# Recognition of an archaeal RelE/StbE toxin by a nanobody

A surface that mixes hydrocarbon with charge poses two problems at once: a partner must cover the nonpolar side chains without stranding the charged ones away from water. The site on this archaeal addiction module toxin of the RelE/StbE family was such a surface, with aliphatic, acidic and basic residues interspersed across helices and strands.

Target sequence: MSFDIVLTAESEKFIKKCDKQIRNRIIKSLRKLEKEPESGKPLTSILTGLWSLRIGGYRAIYQIKNSELIVVVIKIGHRKNVY

Starting nanobody: QVQLVQSGGGLVQAGGSLRLSCAASVRDSSIIKWGWYRQAPGKQRELVADIWRGGLAFYADSGKGRFTISRDNAKNTVYLQMNRLKPEDTAVYYCHALVDGPNFQFAWGQGTQVTVSS

Predicted structure:
């Protein structure tokens, strides 16, 4: 089953500001979620229902919407700042 | 209900260029992501390029550096500019759109044949 990746305005803006090499790495990592949306870490506590994917020095926070077959990438940032 | 109508394509000699077009029945502002895919005989359909609402583009390795995806908001149209075509680019090309709404919808174009002769 294949999912589509939806980027929020904030996530897209973050990726666009990255160097081309880093941008490509982030997008390739996110595309793995198209086939394996549960390959990240499920978050807990007040963030229950969200997921985290580590991408080198970066981290993406995302939500899986199974009924719509989409992965919404809510936020991307440097690991220190993304929470 | 979203309809995607493709144009462009055809036969071209290796080294040549083609521009594919895909027009939507909905406004471009409703489209979260446009994509171009291709399918060669005996192969699975594969991504060629995507472009998100904010203009962020991604290219698969096969066409990287030779292909450019772009969108025209006023015409509700996505383009794929293909330069320095190779016989290996021969395939049926499909446009794809993910459309915003109460339930996300997606649509595929009818496909267009691109044939690159050596």
């Amino acid at each position: 089953m294949s999912f589509d990746i939806v980027l929020t305005a904030e996530s897209e803006k973050f990726i666009k500001k990255c160097d081309k090499q880093i941008r490509n790495r982030i997008i390739k990592s996110l595309r793995k979620l198209e086939k394996e949306p549960e390959s990240g870490k499920p978050l807990t506590s007040i963030l229950t229902g969200l997921w985290s994917l580590r991408i080198g020095g970066y981290r993406a926070i995302y939500q899986i919407k199974n009924s719509e077959l989409i992965v919404v990438v809510i936020k991307i940032g440097h690991r220190k700042n993304v929470y | 209900q979203v309809q995607l109508v493709q144009s462009g394509g055809g036969l071209v000699q290796a080294g040549g260029s083609l521009r594919l077009s895909c027009a939507a029945s909905v406004r471009d502002s409703s489209i979260i992501k446009w994509g171009w895919y291709r399918q060669a005989p005996g192969k699975q359909r594969e991504l060629v390029a995507d472009i998100w609402r904010g203009g962020l583009a991604f290219y698969a390795d096969s066409g990287k550096g030779r292909f450019t995806i772009s969108r025209d908001n006023a015409k509700n149209t996505v383009y794929l500019q293909m330069n320095r075509l190779k016989p290996e680019d021969t395939a049926v090309y499909y446009c794809h759109a993910l459309v915003d709404g109460p339930n996300f919808q997606f649509a595929w174009g009818q496909g267009t044949q691109v044939t690159v002769s050596s």

Residues are numbered sequentially along each chain, not by an antibody scheme. All structures were models, and every effect on binding was predicted from them rather than measured. Each variant was built on, and compared with, the best design so far, called the template. Substitutions were always in the nanobody.

## The helical face and the strands

The first variant, L56→V, altered a CDR2 leucine that lay against target E12, I15, K16, R23 and I27 and hydrogen-bonded to E12 through its backbone. It would seem that L56→V left predicted affinity much lower. No reliable pose emerged; the shorter, β-branched valine probably could not span this patch.

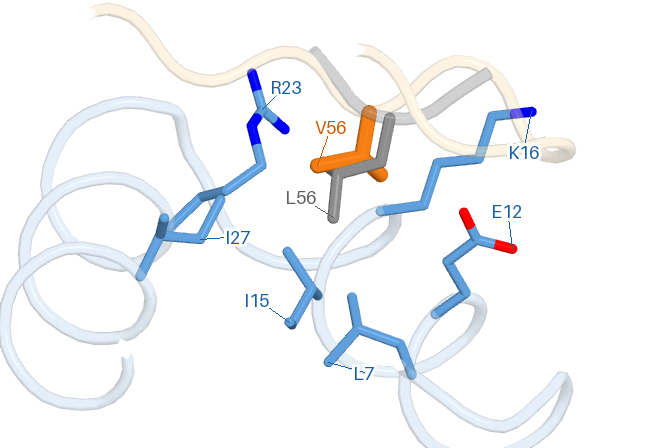
L56→V near target E12, I15, K16 and I27, with the old side chain gray, the new one orange and target residues blue. Throughout, dashed lines are the polar contacts of just the one model drawn; only those that persist from model to model count as bonds in the text.

In CDR3, L98→I changed a residue that only grazed D4, V6 and I70 on the target's strands. The mutant's computed binding was enhanced, and it became the template. Isoleucine packed against all three, suggesting that moving the branch improved the fit. Elsewhere, nanobody K33 gained a hydrogen bond to the backbone of target I5, while nanobody F104 and F106 reached target K65 and I70, respectively.

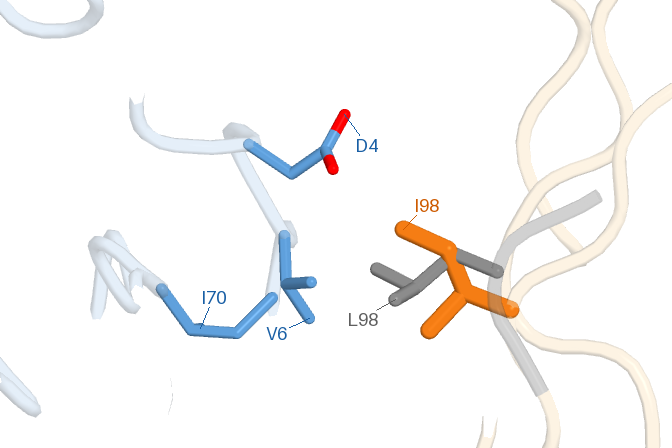
L98→I beside target D4, V6 and I70.

D50→E/F58→I changed two CDR2 residues: the aspartate formed a salt bridge with target R31, and the phenylalanine rested on target I27, K28 and R31. The pair seemed to diminish predicted affinity sharply. The complex could not be modelled with confidence. A longer acid or a lost ring could have been responsible.

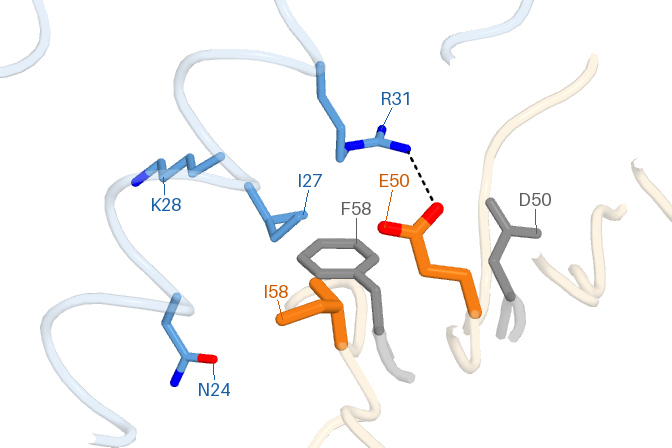
D50→E/F58→I with target N24, I27, K28 and R31.

## The aromatic contacts and their neighbours

W52→D/F104→K replaced two rings with charges. The CDR2 tryptophan covered target L7 and hydrogen-bonded to the backbone of target I5; the CDR3 phenylalanine lay on target K65, E68 and I70, its backbone bonded to E68. The verdict was far poorer predicted binding, without a credible pose. Both substitutions put charge against hydrocarbon, a likely desolvation cost.

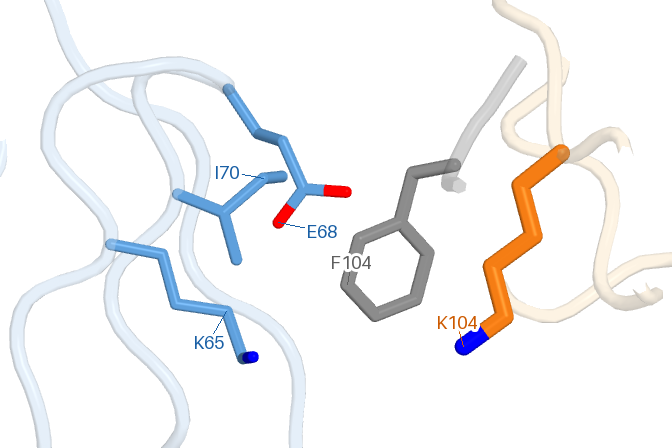
F104→K, overlaid on the earlier pose, with target K65, E68 and I70.

L56→E returned to the leucine lying across target E12, I15, K16 and I27. The outcome was a large loss of computed binding, and the model found no dependable placement. Although target K16 offered a countercharge, the carboxylate would presumably have faced acidic E12 and two isoleucines as well.

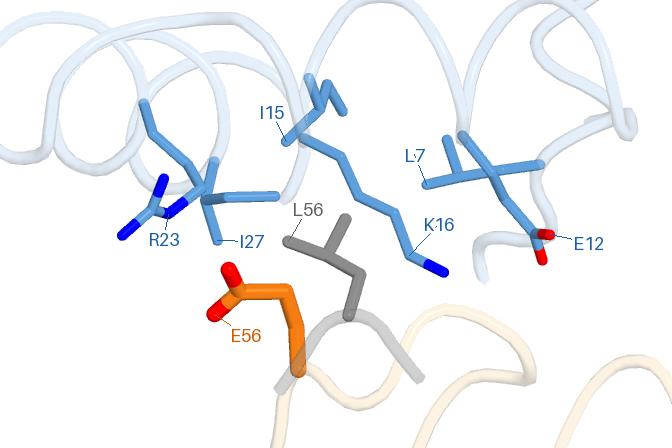
L56→E among target E12, I15, K16, R23 and I27.

W52→D/R53→A removed the tryptophan over target L7 together with an arginine that just brushed target E12. Under these substitutions, predicted affinity fell steeply, and no convincing pose remained. W52→D had now appeared in two heavy losses, which cast suspicion on it without isolating it.

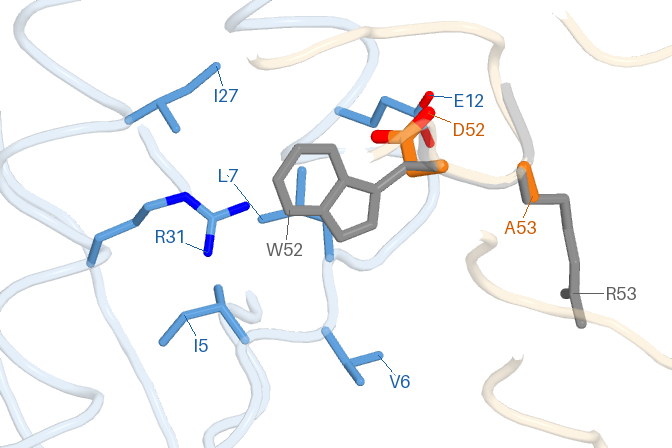
W52→D/R53→A, overlaid on the earlier pose, near target I5, V6, L7 and E12.

D50→T/F104→V altered the salt-bridge partner of target R31 and the ring on target K65, E68 and I70. It appeared that the pair left modelled affinity much lower, with the pose uncertain. Threonine lacked the charge and valine offered less surface, so this variant alone could not assign the cause.

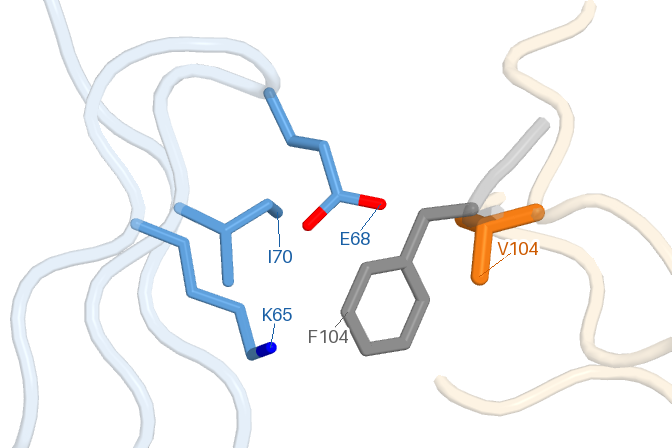
F104→V, overlaid on the earlier pose, beside target K65, E68 and I70.

## CDR2 against the helices

F58→L exchanged the ring on target I27, K28 and R31 for an aliphatic group. The mutant's predicted binding was greatly diminished, and it had no trustworthy pose. Hydrophobicity alone evidently did not suffice: a broad, flat face may have been needed against the isoleucine and the long basic side chains. The same loss could account for the earlier variant containing F58→I.

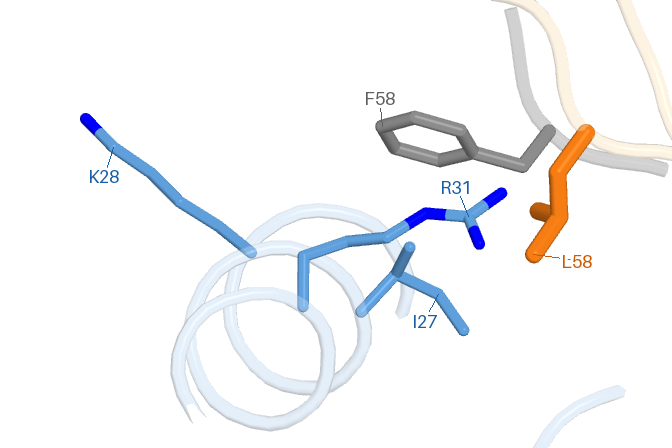
F58→L against target I27, K28 and R31.

D50→N/G54→D neutralized the partner of target R31 and replaced a glycine whose backbone hydrogen-bonded to target E12 and K16. The combination seemed to weaken computed affinity severely, leaving no well-defined complex. A new acid near target E12 might have been repelled or have distorted the loop, though its effect was not tested separately.

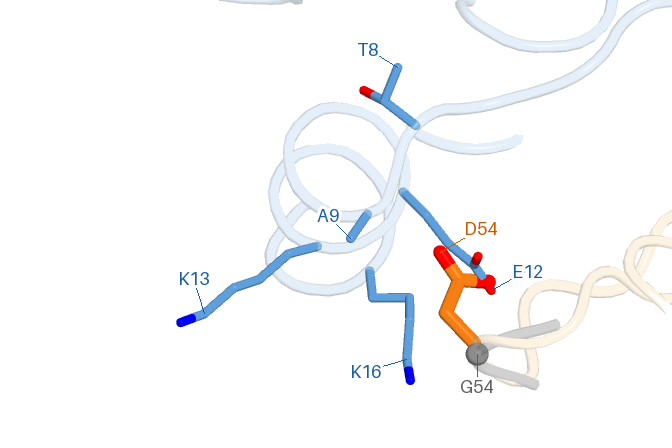
G54→D, overlaid on the earlier pose, near target A9, E12, K13 and K16.

G55→L changed the next glycine, also bonded through its backbone to target E12. The net result was much poorer predicted binding, with no secure pose. Glycine permits close approach and backbone angles that other residues resist, and leucine plausibly interfered with one or both.

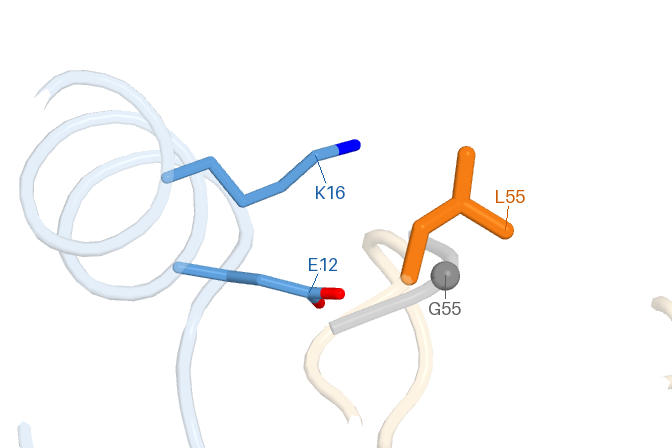
G55→L, overlaid on the earlier pose, beside target E12 and K16.

## The strand face and the adjoining arginine

F104→H altered the ring that packed on target K65, E68 and I70 and made a backbone hydrogen bond to E68. The outcome was a gain in predicted binding, and this variant became the template. Histidine no longer packed on K65, but kept the other two contacts and hydrogen-bonded to E68. A polar ring apparently suited this partly charged patch.

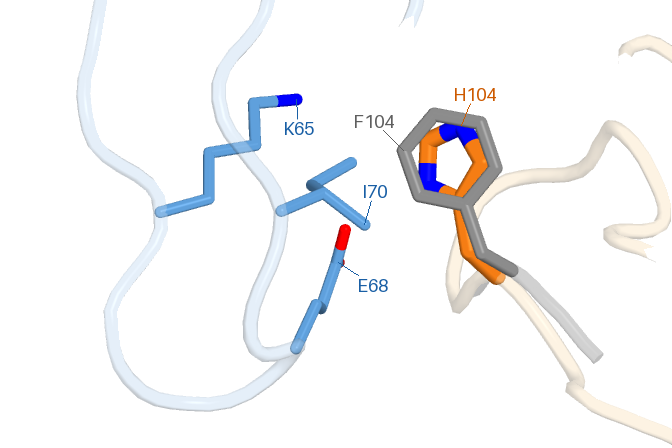
F104→H with target K65, E68 and I70.

W52→F/H104→Y changed both that histidine, on target E68 and I70, and the tryptophan that touched target L7 and the I5 backbone. Under the pair, computed affinity went up, and both were carried forward. Phenylalanine packed on target V6 and L7, and tyrosine spread over target V6, K65, I70 and V72, while nanobody F58 lost contact with target K28. Wider nonpolar coverage may have outweighed the forfeited hydrogen bonds, though neither substitution could be credited alone.

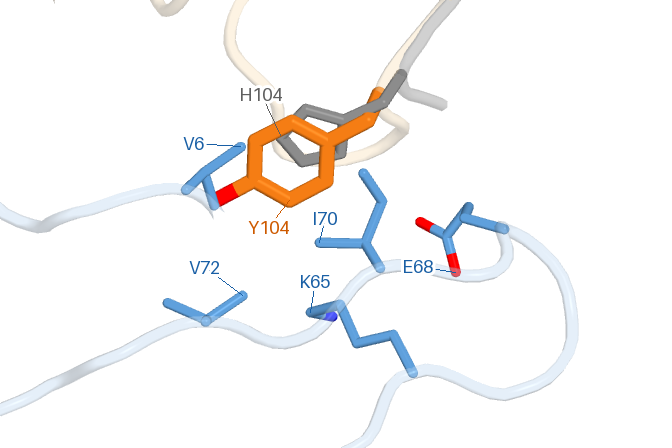
H104→Y among target V6, K65, E68, I70 and V72.

D50→T, now on its own, removed the acid paired with target R31. It would seem that this left predicted affinity about where it was, and the template was retained. Threonine made no steady contact, but nanobody L47 packed on target R31, and nanobody F58 and D61 engaged target K28, the latter by a salt bridge. These shifts may have compensated. The D50 bridge was dispensable here, pointing tentatively to the accompanying substitutions in the earlier double variants.

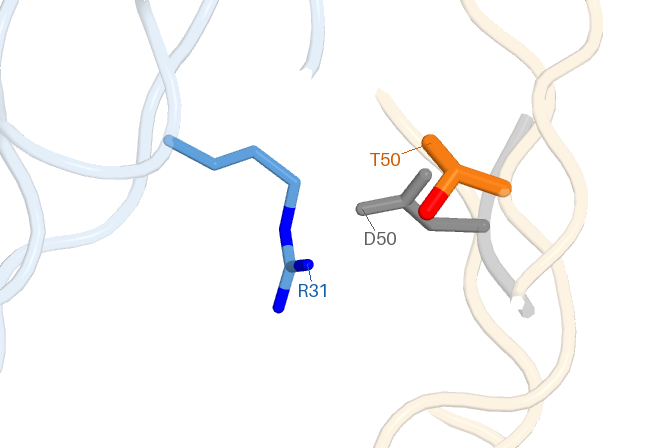
D50→T beside target R31.

F52→R/I98→Y replaced the ring on target V6 and L7 and the isoleucine on target D4, V6 and I70. The mutant's modelled binding was strongly diminished, and no reliable arrangement was found. Arginine brought charge to a nonpolar patch, and tyrosine may have crowded the strands; either could have sufficed.

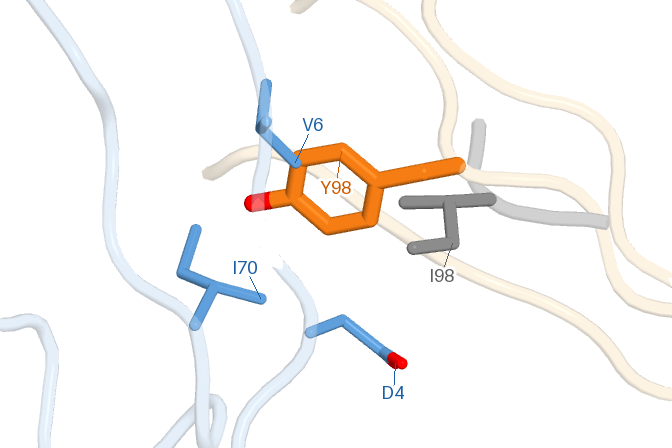
I98→Y facing target D4, V6 and I70.

I98→V/F106→A shrank two CDR3 residues, the isoleucine on target D4, V6 and I70 and a phenylalanine on target D4, E68 and I70. The pair seemed to enhance predicted affinity and became the template. Valine kept target D4 and V6, while alanine merely skimmed D4. Nanobody H96 gained a hydrogen bond to target D4 and nanobody K33 packed against that same acid, although nanobody Y104 lost target V6. Less bulk perhaps let the polar groups approach, but the two substitutions were not separated.

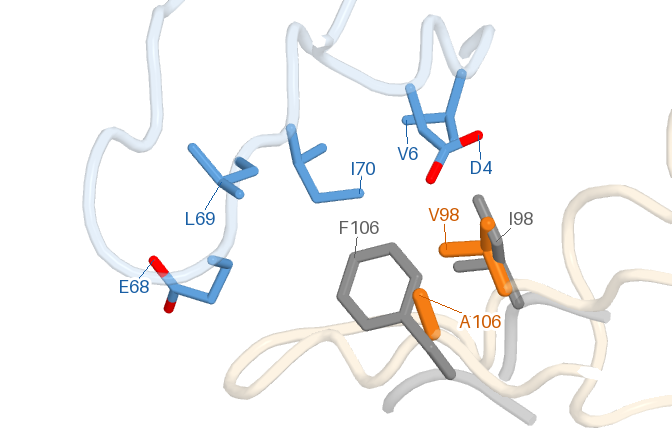
I98→V/F106→A with target D4, V6, E68 and I70.

F52→I/R53→L changed the ring on target L7 and the arginine at the fringe of target E12. The result was far poorer computed binding, and the template stood. Isoleucine still touched L7 and leucine packed on E12, but nanobody K33 and G55 lost their hydrogen bonds to the target's I5 backbone and E12, respectively. Nanobody D50 also lay close to acidic target E34. The added hydrocarbon may have come at the expense of the loop's alignment.

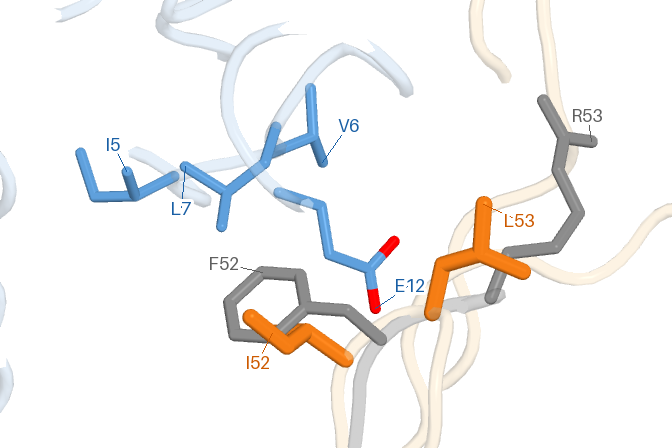
F52→I/R53→L near target I5, V6, L7 and E12.

## What the site asks of a binder

The best design overall was the I98→V/F106→A variant, which differed from the start by W52→F/L98→V/F104→Y/F106→A. Its interface was modelled with confidence, and its predicted binding was far better than that of the starting nanobody.

Final sequence: QVQLVQSGGGLVQAGGSLRLSCAASVRDSSIIKWGWYRQAPGKQRELVADIFRGGLAFYADSGKGRFTISRDNAKNTVYLQMNRLKPEDTAVYYCHAVVDGPNYQAAWGQGTQVTVSS

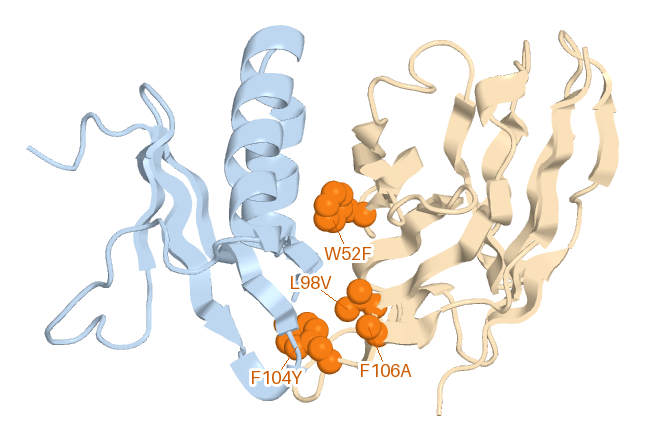
The final complex, with the target pale blue, the nanobody pale orange and side chains differing from the start as orange spheres.

On the target's helices, the predictions favored a precisely shaped CDR2: glycines at nanobody positions 54 and 55 for backbone bonds around target E12, leucine at 56 across target E12, I15 and K16, and phenylalanine at 58 over target I27. The salt bridge from nanobody D50 to target R31 persisted but appeared optional.

On the strands, they favored an aromatic residue at nanobody position 52 over target L7 and a polar ring at 104, finally tyrosine covering target K65, E68, I70 and V72. A compact β-branched residue at 98, lastly paired with alanine at 106, accompanied polar contacts from nanobody K33 and H96 to target D4.

The clearest things to avoid, by these predictions, were a shorter or acidic side chain at 56, an aliphatic one at 58 and bulk at 55. Nonaromatic residues at 52 or 104, an acid at 54 and a large ring at 98 were also disfavored, though only in combination with other substitutions.